# Antibody recognition of a DUF1932 domain-containing protein

The target is a DUF1932 domain-containing protein from Streptomyces goshikiensis.

Target sequence: MLGTQAMASSILSDPGYLPSVAARAWRWAPEMKDIAETLRAAGLPADMAEAAVAVMSRWEGDKDQYDLELTDVLSHLRSQSD

Starting antibody Fv, numbered sequentially along each chain: VH: QVQLVQSGAEVKKPGASVKVSCKASGYTFTSHGIVWVRQAPGQGLEWMGDLRVKRDEAFYSENFKGRVTMTRDTSTSTVYMELSSLRSEDTAVYYCARRDPFLEIYDHWGQGTLVTVSS VL: DIQMTQSPSSLSASVGDRVTITCQASQDVYYELSWYQQKPGKAPKLLIYYASNLEDGVPSRFSGSGSGQDYTLTISSLQPEDFATYYCLQTLRLPATFGQGTKLEIK

Predicted starting complex, target first:
């Protein structure tokens, strides 16, 4: 019974999850960029891959900073002028 | 089928260097990373570092910083790990493993290379 | 660095037993945890990834669960070929770190 509650817990309800994603995005953005290039070279749509690169690249400055506040990492997704 | 074939066992003196090779086949060599993990006799697994093969970029454990270098040769689909200034406590089996770039899992492993460092 | 502590360090069990091995991280690893099996003289073999996903070709008697800092590998009905050492690995934070291992002896 209580195990169902733990299994149903959303990782998004953990305020440390998104900062951990931002801290790790530098690992994935180059891989997704390579996928986008492969798709374009094959004449296939690369739109989703390019969107992922764009979002992850906004966290380049957050590399390895696991202790940032949730509000900080969210603000880094906004345009440069806030 | 994916294979990682490592070079043969080595016997070295303290202070020497060793370079272990890991030849990949059965997949697009640059599509995955390669990690190196060692295991001293009777001990657990120790993570050494990770090579992002396509970009030739490596990340090393602090325990080996300054003594380990990971490189690759895309023309032979081979990754190398070189460990310098060997000590007796570097005696171990050294494994290469293929790392999925998104899942961060080590789904295929080489057979291991025993490096023995003795006086 | 994230420390991974496995419990127990070793255990003995009989064929058919349900076996549970735990792995505790020094901080939350957000399901970025995998389990490996290693038999003597062999390279490790991936069993479970992202805490609970069974790798292709791994028998269904193996399962993984957990969240946060606490993760569990379960073998529902132990078989003779399950004699091995089991390791957890966190890959949330570099350097990736293994647990110290749990040696499972049959009988």
């Amino acid at each position: 019974m209580l195990g169902t509650q733990a299994m149903a817990s959303s990782i998004l309800s953990d305020p440390g999850y998104l900062p951990s994603v931002a801290a790790r995005a530098w690992r994935w953005a180059p891989e997704m960029k390579d996928i986008a290039e492969t798709l374009r070279a094959a004449g296939l749509p690369a739109d989703m891959a390019e969107a992922a690169v764009a979002v992850m690249s906004r966290w380049e400055g957050d590399k390895d900073q696991y202790d940032l506040e949730l509000t900080d990492v969210l603000s880094h997704l906004r345009s440069q002028s806030d | 089928q994916v294979q990682l074939v490592q070079s043969g066992a080595e016997v070295k003196k303290p202070g020497a260097s060793v370079k272990v090779s890991c030849k990949a086949s059965g997949y697009t060599f640059t599509s995955h990373g390669i990690v190196w993990v060692r295991q001293a006799p009777g001990q657990g697994l120790e993570w050494m570092g990770d090579l992002r093969v396509k970009r030739d970029e490596a990340f090393y454990s602090e325990n080996f910083k300054g003594r380990v270098t990971m490189t690759r040769d895309t023309s032979t689909s081979t990754v190398y790990m070189e460990l310098s200034s060997l000590r007796s406590e570097d005696t171990a089996v050294y494994y290469c493993a293929r790392r999925d770039p998104f899942l961060e899992i080590y789904d295929h492993w080489g057979q291991g290379t025993l490096v023995t460092v003795s006086s | 660095d994230i420390q991974m502590t496995q419990s127990p360090s070793s255990l003995s069990a009989s064929v058919g037993d349900r076996v549970t091995i735990t792995c505790q991280a020094s901080q939350d690893v957000y399901y970025e945890l995998s389990w490996y099996q290693q038999k003597p003289g062999k390279a490790p073999k991936l069993l479970i990834y992202y805490a609970s996903n069974l790798e292709d070709g791994v028998p269904s008697r193996f399962s993984g669960s957990g969240s946060g800092q606490d993760y569990t590998l379960t073998i529902s009905s132990l078989q003779p070929e399950d004699f091995a050492t089991y390791y957890c690995l966190q890959t949330l934070r570099l350097p990736a770190t293994f647990g110290q291992g749990t040696k499972l002896e049959i009988k």

Every structure and binding outcome described here is a computational prediction, and none comes from an assay.

## The CDR3 loops and light CDR1

The first candidate combines heavy F102V with light D28Y and Y30P. Heavy Phe102 rests against target Trp28, Glu31, Met32 and Ile35. Light Asp28 lies near the like-charged target Asp14, while light Tyr30 covers target Asp14, Gly16, Tyr17 and Ser20. As a result of these mutations, much predicted affinity is lost. No reliable pose emerges, though valine may be too small and proline may distort its loop.

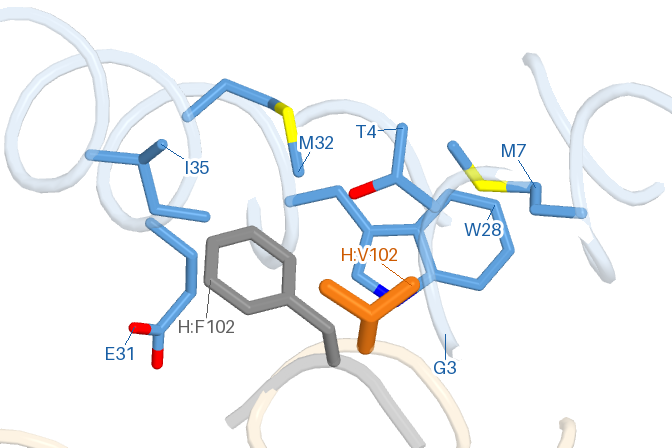
Heavy F102V is shown near target Trp28, Met32 and Ile35, with the old side chain gray, the new one orange and the target blue. In every panel, a dashed line is a polar contact in that particular model; the description keeps to bonds found in a majority of the models.

Light L92N and L94R replace CDR3 leucines that touch target Arg24 and Tyr66, and Trp26 and Arg27, respectively. Calculations indicate that the pair is roughly neutral toward complex formation, so the starting design remains the current lead. Packing fades, but light Asn92 keeps the backbone hydrogen bonds to target Arg27 and Tyr66, and new salt bridges elsewhere may compensate.

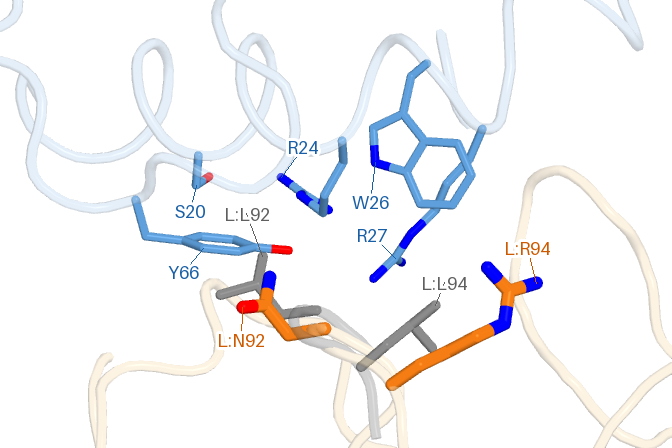
Light L92N and L94R appear with target Arg24, Trp26, Arg27 and Tyr66.

Heavy P101M changes a CDR3 proline lying against target Glu31, and light Y30W enlarges the ring beside target Tyr17. Predicted binding under these mutations is impaired. The complex cannot be placed with confidence, leaving the cause open.

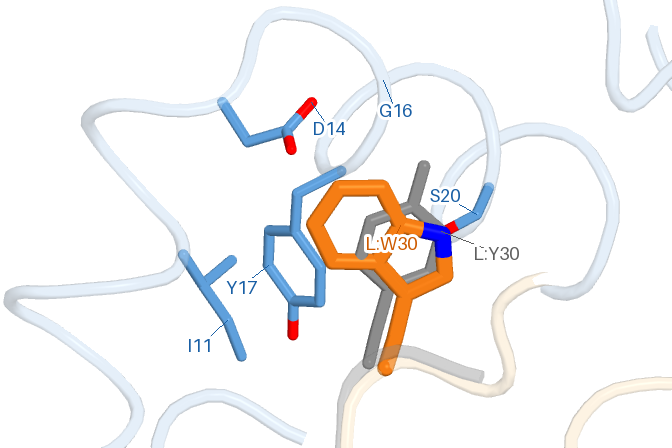
Light Y30W appears with target Asp14, Gly16 and Tyr17.

Heavy P101K replaces the same proline, while light L92F replaces the leucine against target Arg24 and Tyr66. Modelled binding by this variant surpasses that of the current lead, and both mutations carry forward. Heavy Lys101 and Arg52 each gain a salt bridge to target Glu31, and light Phe92 extends its packing to target Ser20. Charge pairing and the broader ring may both contribute.

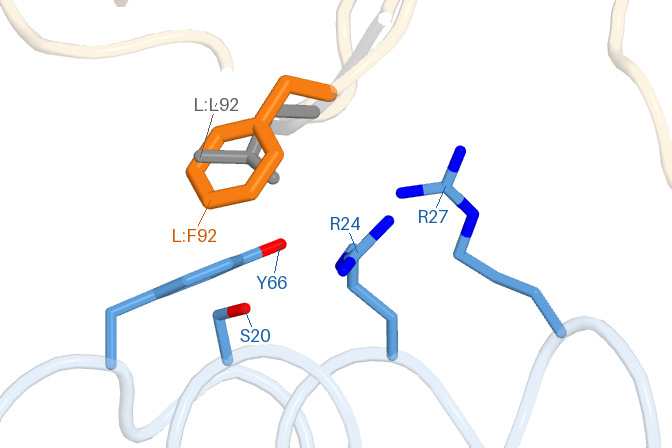
Light L92F appears with target Ser20, Arg24 and Tyr66.

## Charged contacts and their neighbours

The next candidate joins heavy R52L and K54V, in CDR2, to light Y30D. Heavy Arg52 pairs with target Glu31, heavy Lys54 touches target Asp34, and light Tyr30 hydrogen-bonds to target Asp14. As a result of these changes, computed affinity is lost. The pose shifts and the salt bridges to target Glu31 and Asp34 disappear. Others form elsewhere, but apparently cannot compensate.

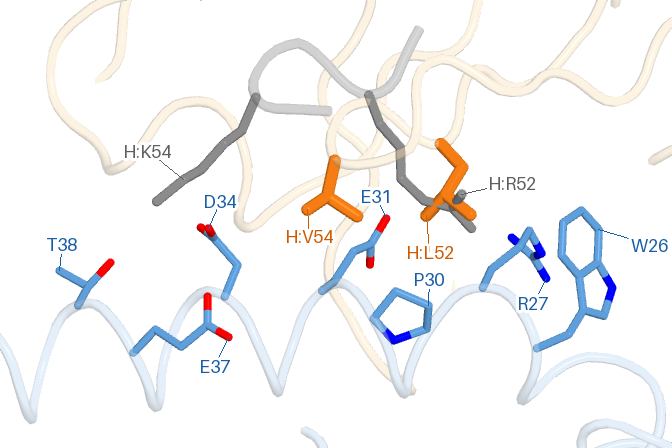
Heavy R52L and K54V appear with target Pro30, Glu31 and Asp34.

In light CDR1, Y31L replaces a tyrosine against target Met7 and Ile11, and E32K reverses a charge paired with target Arg24. Calculations indicate that this disfavors complex formation. The leucine only grazes Met7 and the lysine sits near Arg24, suggesting both poorer packing and repulsion.

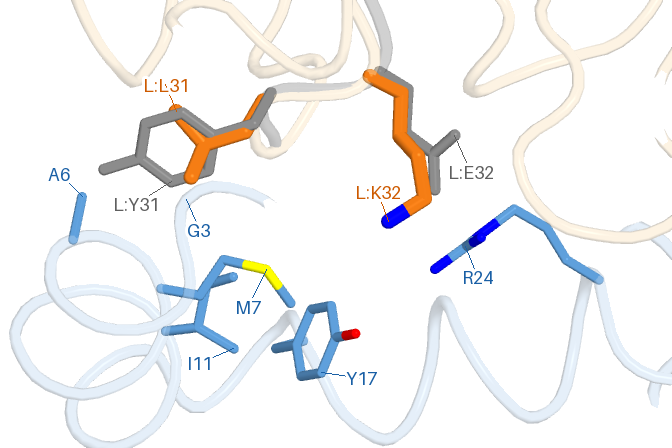
Light Y31L and E32K appear with target Met7, Ile11 and Arg24.

Heavy F102I removes the ring against target Trp28, Glu31, Met32 and Ile35, while light Y31F removes a hydroxyl from the ring against target Met7 and Ile11. Binding is predicted to be impaired. Light Phe31 keeps its partners and adds target Ser10, but heavy Ile102 retains only Ile35, making it the likelier cause.

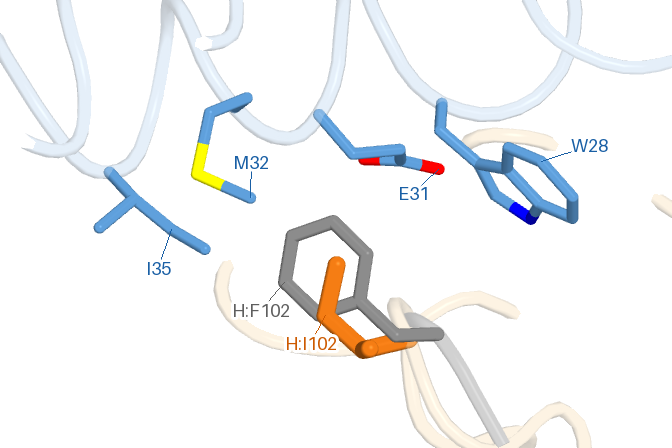
Heavy F102I appears with target Trp28, Met32 and Ile35.

Heavy R55V removes an arginine that lies on target Pro30 and pairs with Asp34, and light R93S removes one against target Tyr66. Predicted binding trails far behind that of the current lead. The valine keeps only Pro30, the serine scarcely reaches Tyr66, and heavy Arg52 loses its hold on the target. Heavy Lys54 takes over the Asp34 bridge, which seems insufficient.

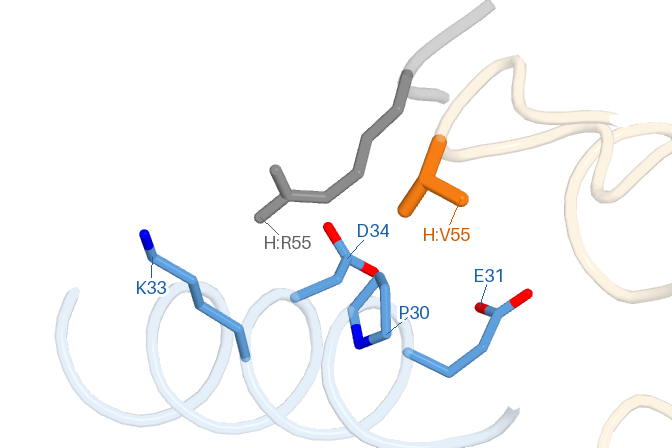
Heavy R55V appears with target Pro30 and Asp34.

Heavy F102Y adds a hydroxyl to the ring against target Trp28 and Met32, and light E32F removes the partner of target Arg24. As a result, expected affinity falls sharply. No dependable pose is found, but burying a hydroxyl or giving up a salt bridge could each be costly.

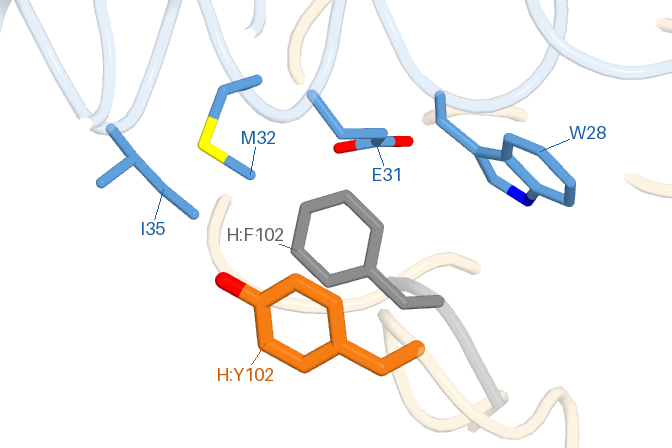
Heavy F102Y is laid onto the earlier design's pose beside target Trp28, Met32 and Ile35.

Light R93S and L94N put small polar residues where arginine meets target Tyr66 and leucine meets target Trp26 and Arg27. Calculations indicate that they strongly disfavor complex formation. The geometry is uncertain, although these side chains plausibly offer the target's rings too little surface.

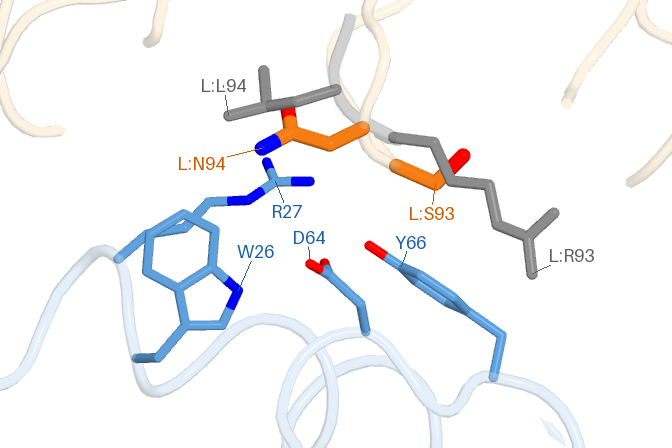
Light R93S and L94N appear with target Trp26, Arg27 and Tyr66.

Heavy R55E reverses the charge paired with target Asp34, and light Y30P removes the ring against target Asp14 and Tyr17. Modelled binding is severely impaired, with no trustworthy pose. Repulsion from Asp34 is a reasonable suspect, as is the proline.

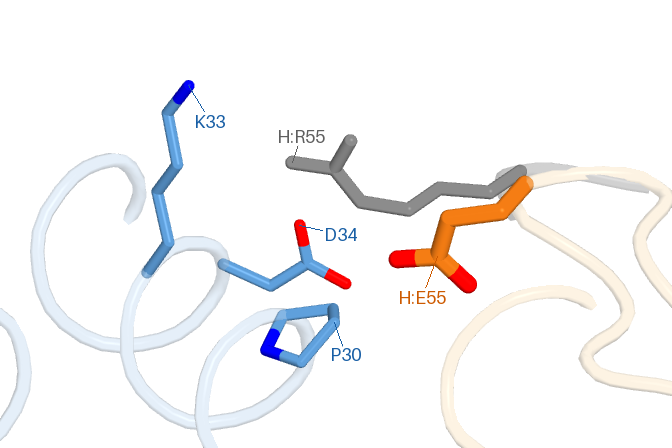
Heavy R55E appears with target Pro30, Lys33 and Asp34.

## Around target Trp26, Trp28 and Tyr66

Heavy F102L and light F92I replace the rings against target Trp28 and Met32, and Ser20, Arg24 and Tyr66, respectively. Computed binding trails that of the current lead by a wide margin. Without a credible pose, contacts cannot explain the result.

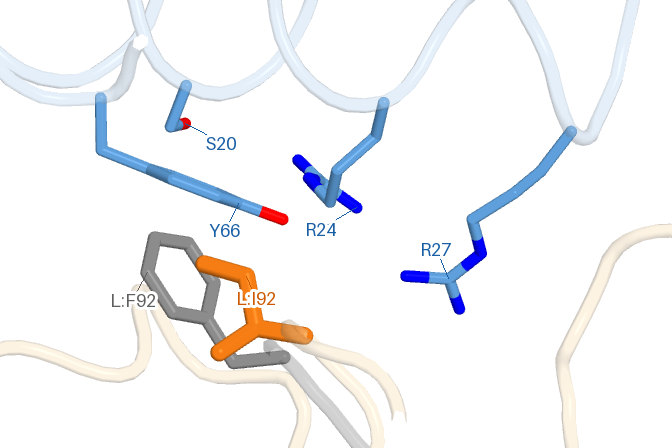
Light F92I appears with target Ser20, Arg24 and Tyr66.

Heavy F102M replaces the same ring beside target Trp28. With it come light S52L, at a CDR2 site without steady target contact, and light L94F, where leucine meets target Trp26 and Arg27. As a result, predicted affinity is gained, and all three mutations enter the current lead. Heavy Met102 packs against target Trp28, Glu31 and Met32 and adds a backbone hydrogen bond to Trp28, while light Phe94 keeps the leucine's partners. Flexible, unbranched methionine may fit the helix surface, and phenylalanine may suit Trp26, but their effects cannot be separated.

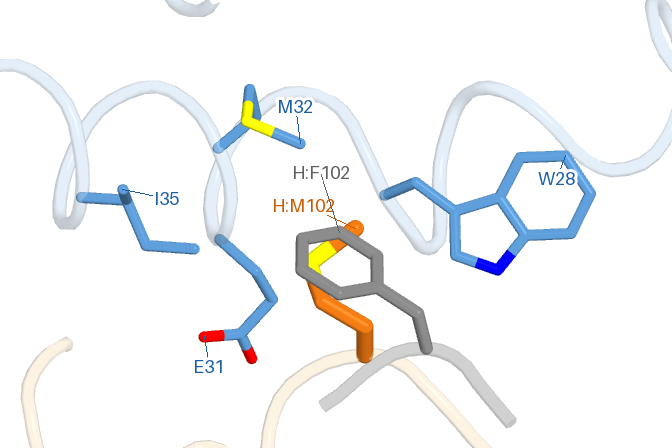
Heavy F102M appears with target Trp28, Glu31 and Met32.

Heavy R55Y replaces the partner of target Asp34, light R93W alters the contact with target Tyr66, and light F94L restores leucine beside target Trp26. Calculations indicate that the combination greatly disfavors complex formation. No pose is convincing, though tyrosine's inability to form the Asp34 salt bridge may matter.

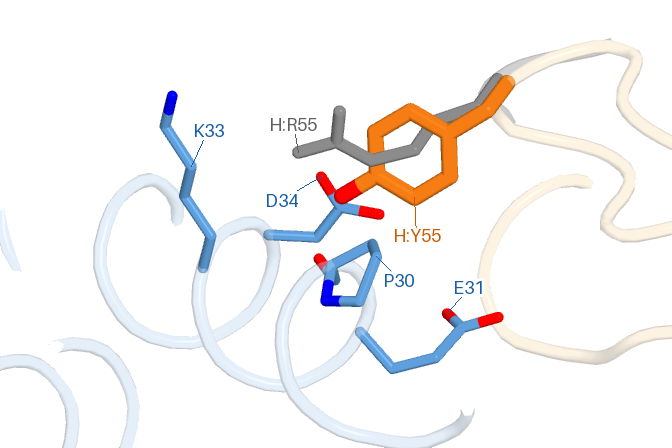
Heavy R55Y is laid onto the earlier design's pose beside target Pro30 and Asp34.

Light T91M, F92E and F94Y alter a threonine whose backbone bonds to target Arg27, a ring against target Arg24 and Tyr66, and another against target Trp26. Predicted binding is greatly impaired. Light Met91 and Tyr94 preserve their contacts. Light Glu92 gains a salt bridge to Arg24 but loses Tyr66 and Arg27, and heavy Met102 loses its bond to target Trp28. New charge pairs seem a poor exchange for these contacts.

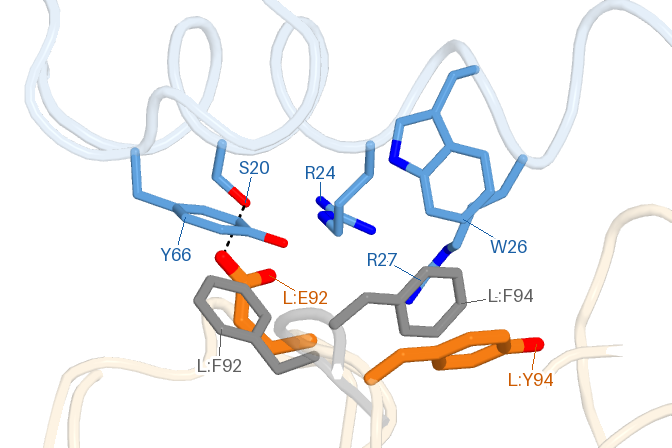
Light F92E and F94Y appear with target Arg24, Trp26 and Tyr66.

Heavy F59Y and light F94Q change rings that touch target Trp26, while light F92T changes the ring spanning target Ser20, Arg24 and Tyr66. Modelled binding falls far short of the current lead's. Heavy Tyr59 has no steady contact, light Gln94 only brushes Trp26, and light Thr92 retains just Tyr66. Loss of packing probably contributes.

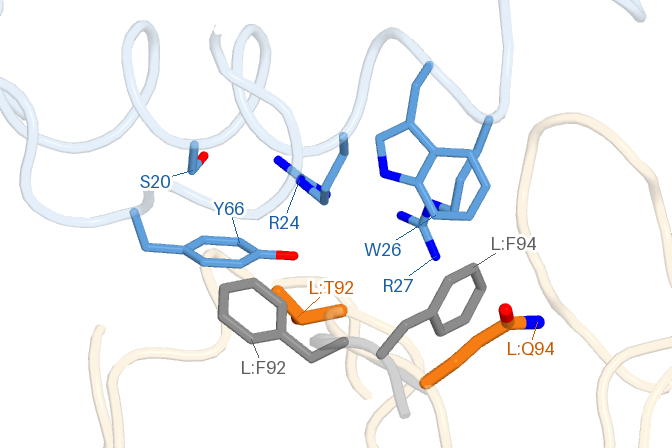
Light F92T and F94Q appear with target Arg24, Trp26 and Tyr66.

## Heavy CDR3 and target Glu31

Heavy D100L replaces an aspartate without steady target contact, and heavy K101R replaces a lysine now paired with target Glu31 and Asp34. As a result, computed affinity is gained, and both mutations carry forward. Heavy Leu100 makes no steady contact either. Heavy Arg101 lies against target Glu31 and Ile35 without the lysine's salt bridges, and the backbone bond of heavy Met102 moves from target Trp28 to Glu31. These contacts do not readily explain the gain, though removing negative charge near an acidic surface might help.

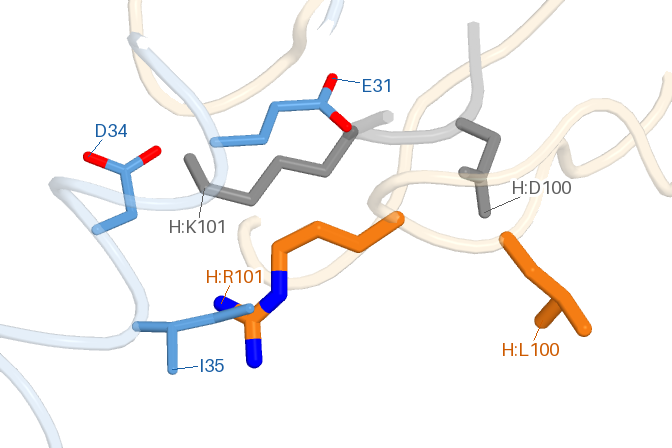
Heavy D100L and K101R appear with target Glu31, Asp34 and Ile35.

Heavy R99S removes a salt-bridge partner of target Glu31, heavy M102L changes the packing against target Trp28 and Met32, and light Y30V replaces the tyrosine bonded to target Asp14. Calculations indicate that this strongly disfavors complex formation. Heavy Leu102 keeps the methionine's contacts, but heavy Ser99 has no steady partner, light Val30 retains only target Tyr17, and heavy Arg52 loses its bond to target Trp26. The missing polar interactions are the likelier cause.

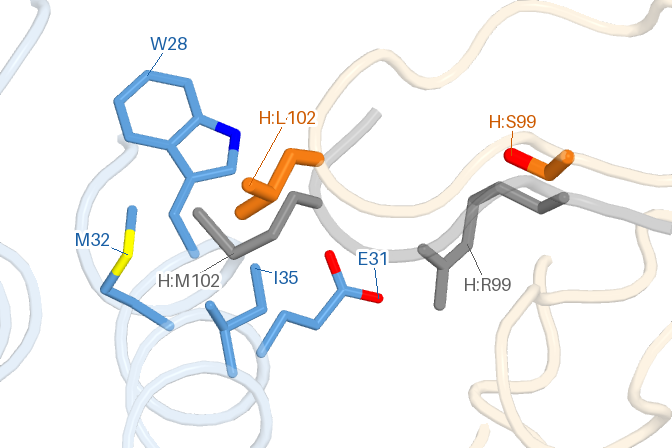
Heavy R99S and M102L appear with target Trp28, Glu31 and Met32.

## The whole interface

The best design carries heavy D100L, P101R and F102M with light S52L, L92F and L94F. It has a confidently modelled interface and is predicted to bind far better than the starting design.

Final sequence: VH: QVQLVQSGAEVKKPGASVKVSCKASGYTFTSHGIVWVRQAPGQGLEWMGDLRVKRDEAFYSENFKGRVTMTRDTSTSTVYMELSSLRSEDTAVYYCARRLRMLEIYDHWGQGTLVTVSS VL: DIQMTQSPSSLSASVGDRVTITCQASQDVYYELSWYQQKPGKAPKLLIYYALNLEDGVPSRFSGSGSGQDYTLTISSLQPEDFATYYCLQTFRFPATFGQGTKLEIK

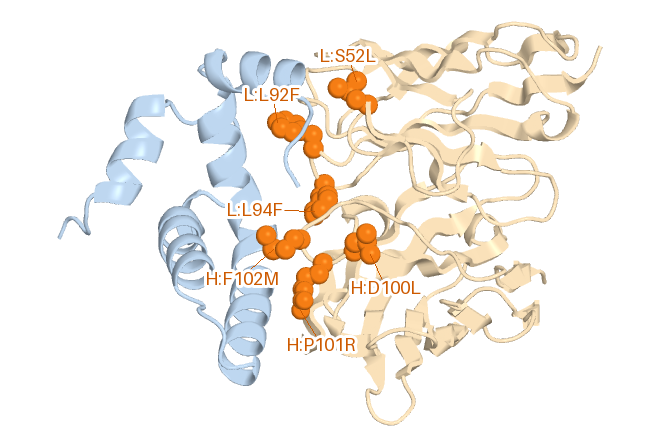
The final complex shows the target in pale blue, the binder in pale orange and side chains that differ from the start as orange spheres.

The predictions favor positive side chains at heavy 52, 54, 55, 99 and 101, facing target Glu31, Asp34 and Glu37, with leucine accepted in place of the acid at heavy 100. Against target Trp28 and Met32, they favor methionine or phenylalanine at heavy 102. Candidates with valine, isoleucine, leucine or tyrosine there all fare worse.

On the light chain, they favor phenylalanines at 92 and 94 against target Tyr66 and Trp26, arginine at 93, and backbone hydrogen bonds from 91 and 92 to target Arg27. They also favor keeping light Tyr30 by target Asp14 and Tyr17, a ring at light 31 over target Met7 and Ile11, and light Glu32 opposite target Arg24.

The predictions argue against removing or reversing these complementary charges, placing proline at light 30, or trading broad packing for small polar residues. Because every candidate changes several residues, these preferences are firmer for the combinations than for any single mutation.